Editing a minibinder against a bacterial CBS domain-containing protein

The target was a bacterial CBS domain-containing protein, with the sequence: MNVKVHELMAASVVTTQPHVTVEHVRGILERNKIGAIPVVDTDGHPVGIVSATDLVADLKAGSPISSVMTEKVYTVPKYEDVSIAARVMRNHKIHRVVVTHEQQVVGILSAFDLLKLVEGHRFVAKNAPTGSKRRGGKRQ

The starting minibinder had the sequence: GEEMSEEEKELYKDILDVLASEAKDDLKTKIIKLYKDNVSEEDVEEITKEMEEEVEEFFEENKNEDLSEFVKKFKKFMKKMEKKIKKKLKKLQ

Co-folded model of the target and the binder:
């Protein structure tokens, strides 16, 4: 569809490193009002990802983020077609992918960012998935 | 108007599914961030379940909307849900 990932992704990215503590990363997520953060090595290569929900358990506040991060990081290059990123999200049942350029993290693309395709009038679709049936609440 | 290819139609359905999943996760995160000691874990779980049901209902009710109109309604819906979460948690404190 010829829209590239970098056209839709967040313009700035906040990252962290494996040895940073859980408590510090919670602060980063809160201050930046973000739900997830890539974990990078000293060269900027992705080594993990952490979400706010990963950090809600009773974790030792001084523990390194590497002890709780998800090491399976799904990435797409910044010049990749956005349809490939959406397919990765669907196929792996995730709603964020890490965006790379020359092996460095340069952003995150989320399902919310994909709304920009719709707002740009790149697609016109009137059909929602037909498998949804209304589940009527009975009041008894 | 221009018609979408079959691949584009499938892609839109997948985007809507992934969007619903992110909406539920986003609302759950907001509940957790606003959670305080004098609100029980059972009440937090109940509010979370109520919000997830409202997300499912929103997507079902708007499944046949024009996509640009859907996006406008979705943004308003998410703001409304955030306000609703804040009100519910305050009443429990």
């Amino acid at each position: 569809m010829n829209v590239k990932v970098h056209e839709l992704m967040a313009a700035s990215v906040v990252t962290t490193q494996p040895h940073v503590t859980v408590e510090h990363v919670r602060g980063i997520l809160e201050r930046n009002k973000i739900g997830a953060i890539p974990v990078v090595d000293t060269d900027g290569h992705p080594v993990g990802i952490v979400s706010a929900t990963d950090l809600v358990a009773d974790l030792k506040a001084g523990s390194p983020i590497s002890s709780v991060m998800t090491e399976k990081v799904y990435t797409v290059p910044k010049y990749e077609d956005v349809s490939i990123a959406a397919r990765v999200m669907r196929n792996h049942k995730i709603h964020r992918v890490v965006v790379t350029h020359e092996q460095q993290v340069v952003g995150i693309l989320s399902a919310f960012d994909l709304l920009k395709l719709v707002e740009g009038h790149r697609f016109v679709a009137k059909n929602a998935p037909t498998g949804s049936k209304r589940r009527g609440g009975k009041r008894q | 108007g221009e018609e979408m290819s079959e691949e584009e139609k499938e892609l839109y359905k997948d985007i809507l599914d992934v969007l619903a999943s992110e909406a539920k996760d986003d609302l759950k995160t907001k509940i957790i961030k606003l959670y305080k000691d004098n609100v029980s874990e059972e009440d937090v779980e109940e509010i979370t379940k109520e919000m997830e049901e409202e997300v499912e209902e929103f997507f079902e009710e708007n499944k046949n909307e024009d996509l640009s109109e859907f996006v406008k309604k979705f943004k308003k819906f998410m703001k409304k849900m955030e306000k609703k979460i804040k009100k519910k948690l305050k009443k429990l404190q």

All structures and changes in binding described here were predicted by a computational model, and none was measured.

The first round paired L11Y with E22V and was predicted to be very harmful. In the starting binder's first helix, L11 lay against target M1, S83 and F123, while E22 touched target H95 and hydrogen-bonded to the backbone of A111 and F112. Tyrosine added bulk and the valine side chain could not make such bonds, but the variant could not be placed reliably on the target, so the cause remained uncertain.

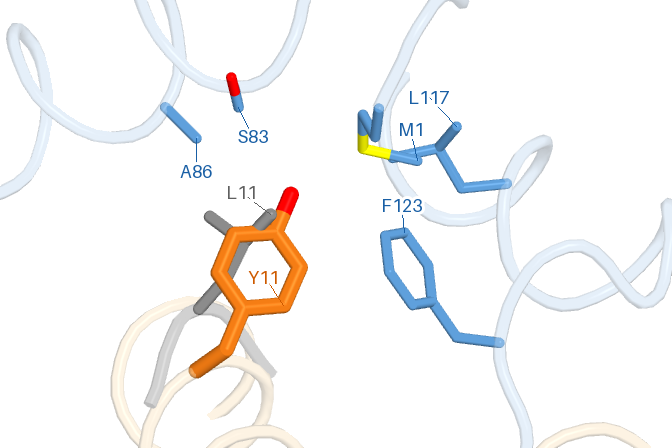
L11Y laid onto the earlier pose, with the old side chain in gray, the new one in orange and target residues, including M1, S83 and F123, in blue. Only one of the repeated predictions is pictured each time, with dashes for its possible hydrogen bonds; some don't hold up in repeat predictions, and the text doesn't count them.

Round two, D25T with F74L, was also predicted to be very harmful relative to the start. Threonine kept the aspartate's contact with target H95 and added T53. In the binder's third helix, however, F74 had rested on target F112 and L115, and the smaller leucine held neither. The binder shifted, and its E22 lost the hydrogen bond to target A111. Lost aromatic packing was a plausible cause, though it was not isolated.

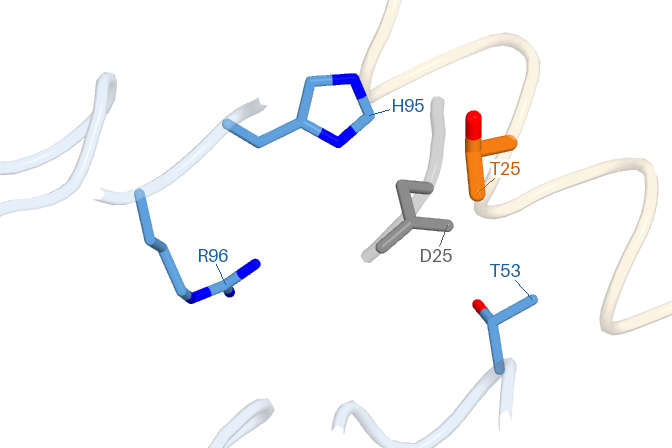
D25T beside target T53, H95 and R96.

In round three, D14P and N64I were predicted to be harmless but brought no gain. Proline still touched target R90 without the aspartate's salt bridge, and the loop edit removed only a glancing contact with target K126. As the pose shifted, binder M4 left the target while Y12 gained a hydrogen bond to the backbone of target L114, perhaps offsetting the losses.

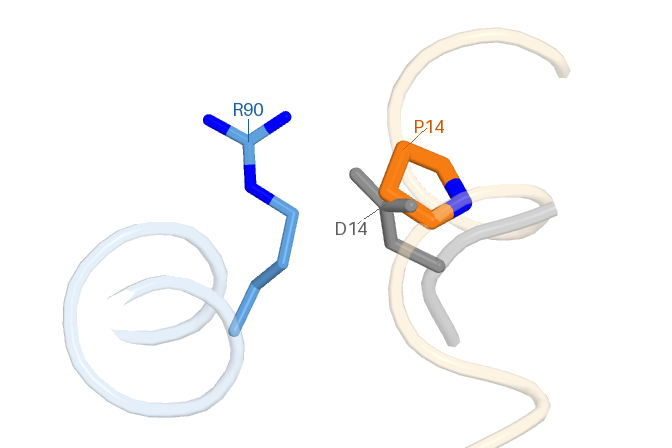
D14P beside target R90.

E8K and E22L, in round four, came out as very harmful in the prediction. Binder E8 had leaned on target F123, whereas lysine found no stable partner. Leucine remained against target H95, A111 and F112 but could not reproduce the glutamate's hydrogen bonds to the backbone. The binder also moved, detaching its M4, and either edit could have been responsible.

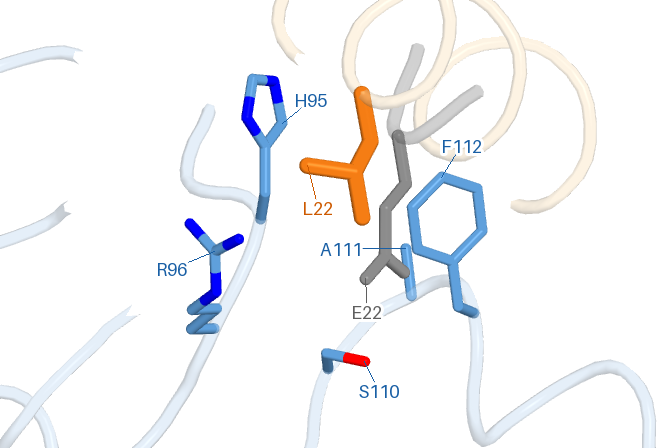
E22L among target H95, A111 and F112.

Round five combined E22K with L67R and was predicted to be neutral. Lysine gave up the same backbone bonds and brought a positive charge close to target R96. In the third helix, arginine kept the leucine's contact with target V118 and exchanged A125 for H121 and F123. Those contacts may have compensated in the shifted pose; in any case, the backbone bonds appeared not to be indispensable.

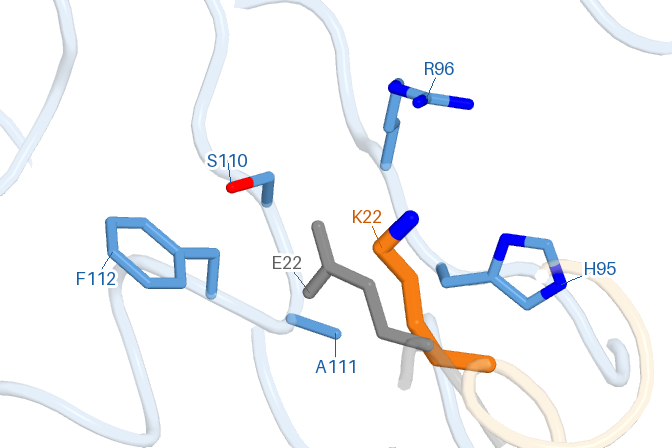
E22K near target H95, R96, A111 and F112.

The prediction for round six, E60N with D66F, was harmful. Binder position 60 had no lasting contact before or after, and the loop residue D66 had only brushed target A125, which phenylalanine did not engage. The contacts did not explain the result, and the starting sequence remained the best design so far.

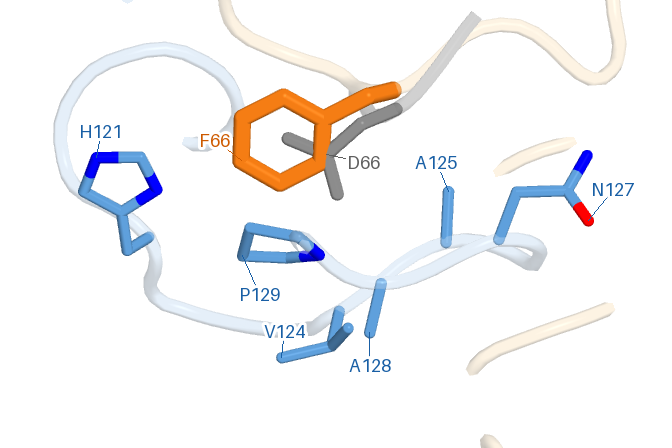
D66F near target V124, A125 and N127.

Round seven made the single edit V18A, which was predicted to be helpful. Valine had sat against target M89, R90 and A111, whereas alanine touched only M89. The binder settled into a new pose in which its S21 met target H95, its E22 hydrogen-bonded to target S110 and its D25 to target T53. Trimming the branched side chain probably let the neighboring turns of the helix fit more closely. V18A was carried forward.

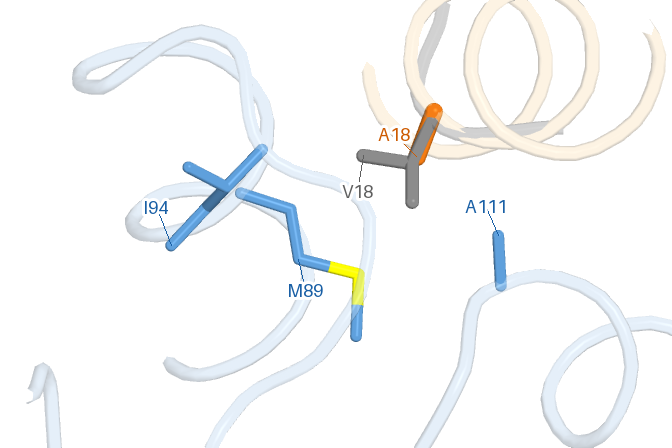
V18A beside target M89, I94 and A111, with the old binder laid onto the new pose.

Against this new best design so far, K9R and D14S in round eight were predicted to be harmless, without improving it. Binder position 9 stayed out of steady contact. Serine still touched target A86 and R90 but lacked the aspartate's salt bridges to R87 and R90, and binder E10 also lost its bridge to R87. These charge pairs seemed to contribute little overall.

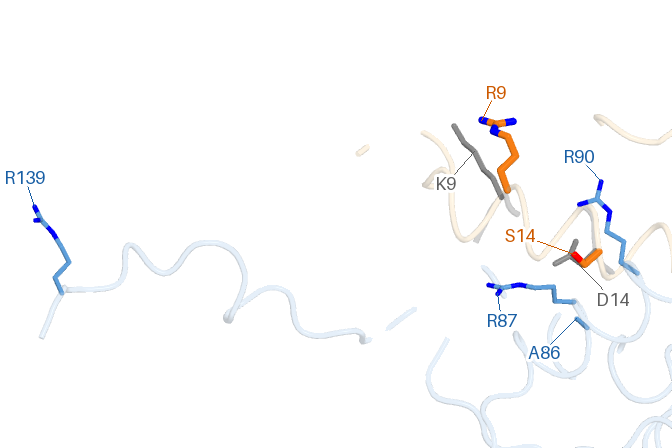
D14S and K9R with target A86, R87, R90 and R139.

D14Q and E22D followed in round nine and were predicted to be strongly harmful. Glutamine preserved the packing at binder position 14 and lost the salt bridges, a loss that had been tolerated with serine. That cast suspicion on the shorter acid at position 22, which no longer hydrogen-bonded to target S110. Yet it kept the backbone bonds and gained polar contacts with target H95 and R96, so the contacts poorly explained so large a penalty.

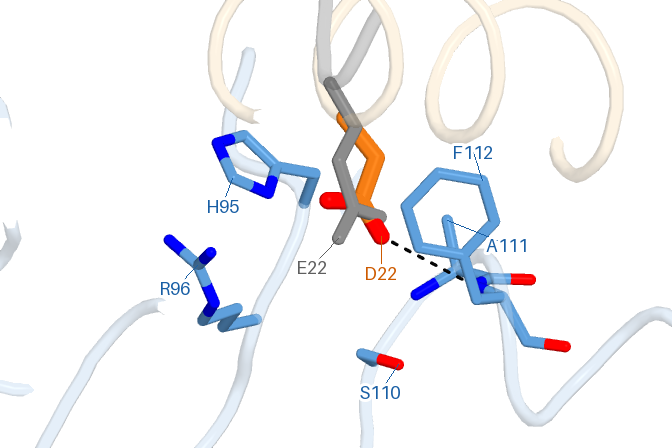
E22D among target H95, R96, S110, A111 and F112.

Round ten introduced S21G and D26N, a pair predicted to be harmful. Serine had hydrogen-bonded to target H95, which glycine only grazed, while asparagine lay on target F112 as aspartate had. Binder D25 gained a bond to H95 but lost its links to target T53 and R96. The rearranged polar network, or the tendency of glycine to loosen a helix, may have been the cost.

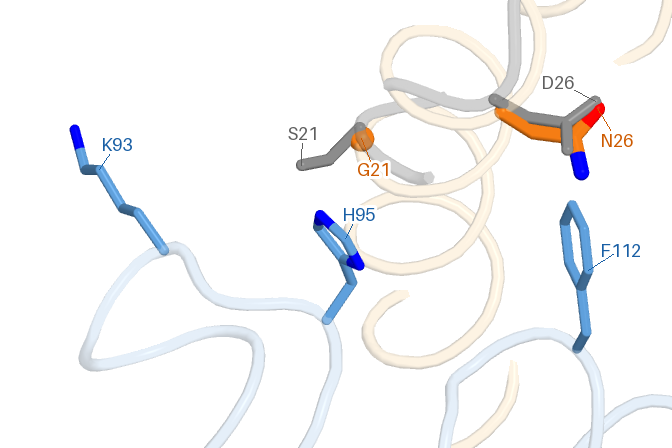
S21G and D26N with target K93, H95 and F112.

In round eleven, E6R with A18E was predicted to be severely harmful. Binder E6 had made no stable contact, while A18 had rested on target M89. No dependable pose emerged for the variant. A long, charged side chain was probably ill suited to a site where alanine had already outperformed valine.

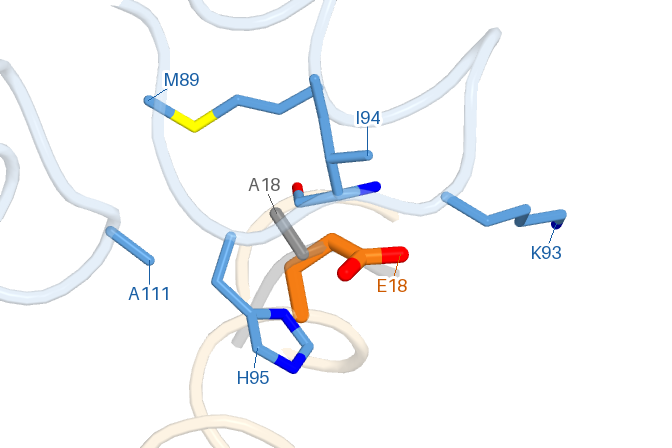
A18E near target M89, I94, H95 and A111.

Round twelve brought D17A and K33R, which together were predicted to be helpful. Alanine surrendered a salt bridge to target R90. Binder K33 had lacked a steady partner, but arginine hydrogen-bonded to the backbone of target L29 and I34 and lay against E30. Its guanidinium group can donate hydrogen bonds in several directions, which likely suited these backbone carbonyls, although the edit was not tested alone. Binder D25 also gained a bond to target H95, and binder I32 reached target T53. Both edits joined V18A in the best design so far.

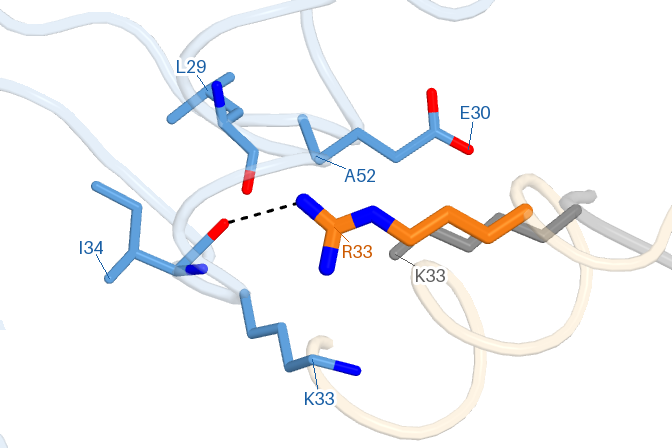
Binder edit K33R beside target L29, E30 and I34.

E3L and D14N, in round thirteen, were predicted to make no real difference. Binder position 3, in a loop, had no settled contact in either form. Asparagine replaced the salt bridges to target R87 and R90 with a hydrogen bond to R90 and stayed against A86, again suggesting that position 14 did not need a charge.

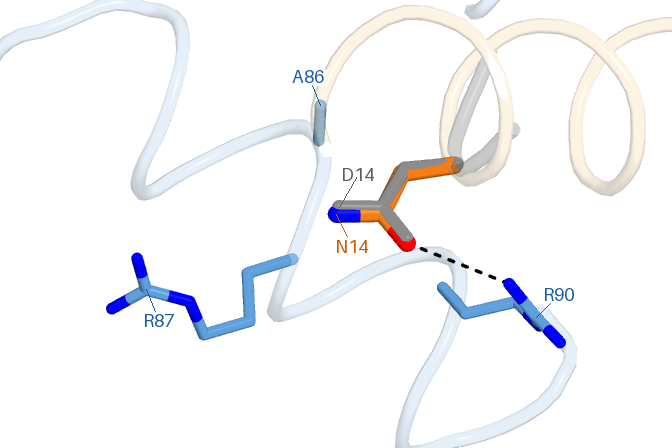
D14N beside target A86, R87 and R90.

Round fourteen, E8D with L11M, was predicted to be harmless but no better. Aspartate touched target F123, which binder E8 no longer did at this stage. Methionine kept the leucine's contacts with target M1 and S83 and extended to V82, A86 and F123. Touching more of this surface thus brought no computed advantage, and neither edit was kept.

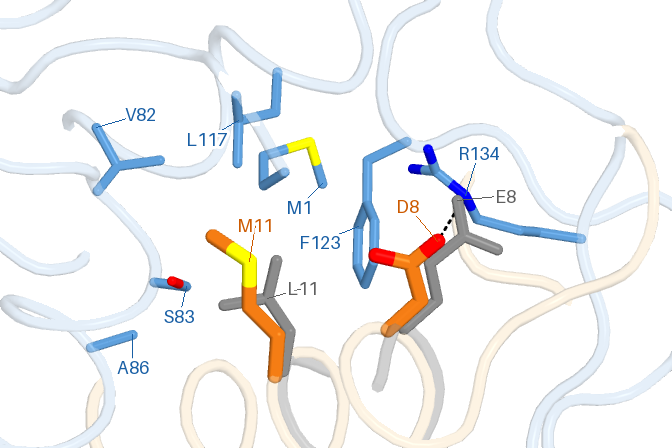
L11M and E8D with target M1, V82, S83, A86 and F123.

In round fifteen, D26Y and M78W were predicted to be very harmful. Binder D26 had lain against target F112, and binder M78 had just reached it. Neither aromatic replacement held a steady contact, and binder I32 parted from target T53. The space around F112 may not have accommodated larger rings from these positions.

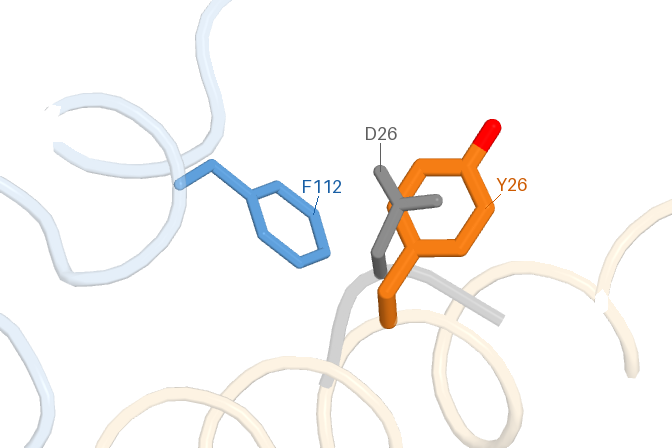
D26Y beside target F112.

E3K, alone in round sixteen, was predicted to be neutral. Neither glutamate nor lysine engaged the target from this loop, which probably explained why reversing the charge mattered little. The bond from binder D25 to target H95 disappeared without evident cost, and the edit was not retained.

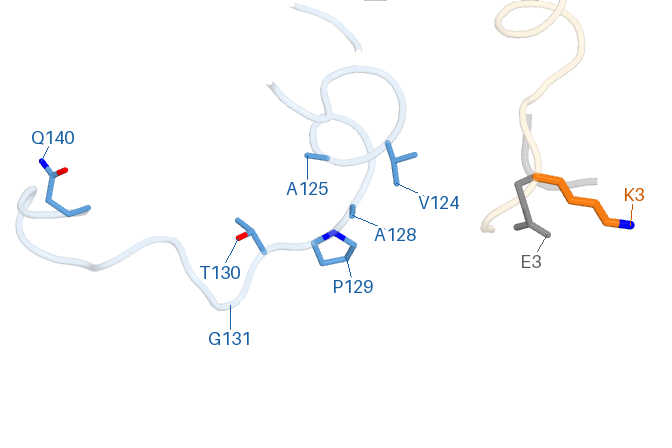
E3K with target V124, A125, A128 and P129.

Round seventeen paired E10F with R33E and was predicted to be harmful. Phenylalanine replaced salt bridges to target R87 and R90 with only a faint contact to R87. Glutamate at binder position 33, unable to donate hydrogen bonds to carbonyls, lost the arginine's hold on target L29, E30 and I34. This agreed with a useful role for the arginine, although the loss of binder E10 may also have counted.

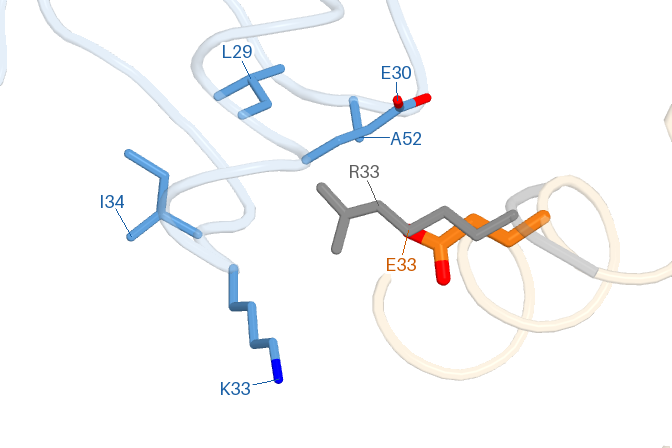
R33E near target L29, E30 and I34.

For round eighteen, E22L with K28H, the prediction was strongly harmful. Leucine lay against target H95, A111 and F112 but forfeited the hydrogen bonds to S110 and the backbone. Histidine scarcely reached target T53, on which lysine had rested. Binder S21, D26 and I32 also lost interactions with target H95, F112 and T53, respectively, suggesting a poorer fit along this stretch of helix.

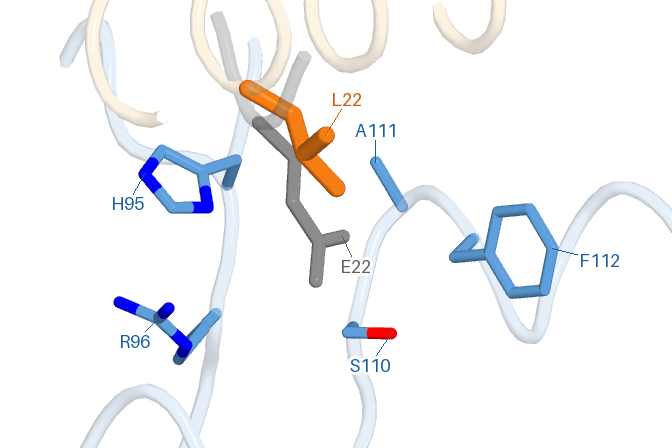
E22L among target H95, S110, A111 and F112.

Round nineteen combined S21L and E22W, and the pair was predicted to be helpful. Leucine exchanged the serine's hydrogen bond to target H95 for packing across K93, I94 and H95. Tryptophan gave up the glutamate's hydrogen bonds and lay against target H95 and F112, whose rings could suit a broad aromatic side chain. Binder E8 and A17 also settled against target F123 and R90, respectively, while binder D26 left F112. Wider nonpolar packing plausibly outweighed the lost bonds, though neither edit could be credited separately. Both were kept.

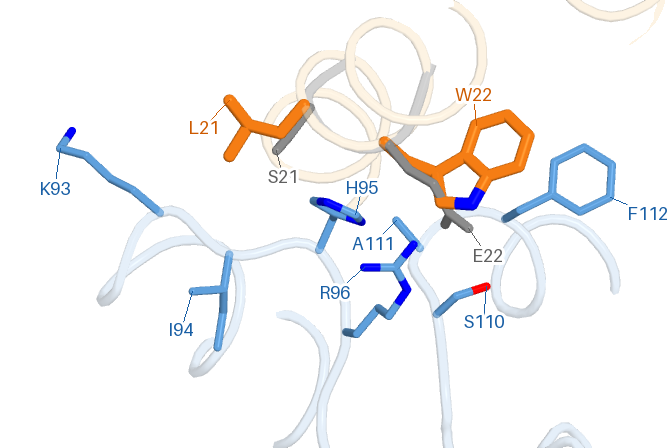
E22W and S21L with target K93, I94, H95 and F112.

The best design overall carried D17A, V18A, S21L, E22W and K33R. It was predicted to bind far better than the start, and its interface was modelled with confidence.

Its sequence was: GEEMSEEEKELYKDILAALALWAKDDLKTKIIRLYKDNVSEEDVEEITKEMEEEVEEFFEENKNEDLSEFVKKFKKFMKKMEKKIKKKLKKLQ

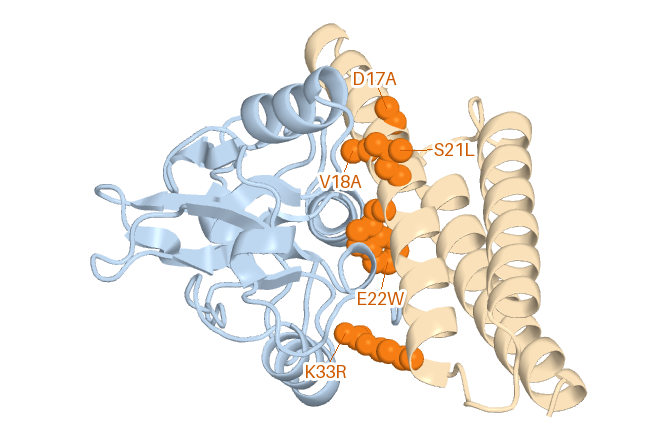
The whole final complex, with the target in pale blue, the binder in pale orange and the side chains that differ from the start as orange spheres.

Taken together, the predictions favored a binder whose first helix carried most of the interface. Nonpolar L11, I15 and L19 covered target F123, L114 and L115, and a small alanine at position 18 fitted against target M89. Leucine at 21 and tryptophan at 22 were favored as a pair around target H95 and F112. Farther along, an aspartate at 25 linked target T53 and R96, and an arginine at 33, introduced alongside alanine at 17, donated hydrogen bonds to the target backbone. From the third helix, binder L67, V71 and F74 added nonpolar packing around target V118, L115 and F112, while binder K75 paired with target E119.

The predictions tolerated varied side chains at binder positions 3 and 14, and several salt bridges to target R87 and R90 appeared expendable. They disfavored variants with glutamate at 18 or 33, glycine at 21, leucine at 74, or large aromatics at 26 and 78, although each of these was seen only in a pair of edits. Position 22 followed no simple rule of charge or hydrophobicity, since lysine was tolerated in one pairing while every variant with valine, leucine or aspartate there fared much worse. The choice the predictions favored most was a broad aromatic side chain at that position, with leucine beside it and alanine one helical turn earlier.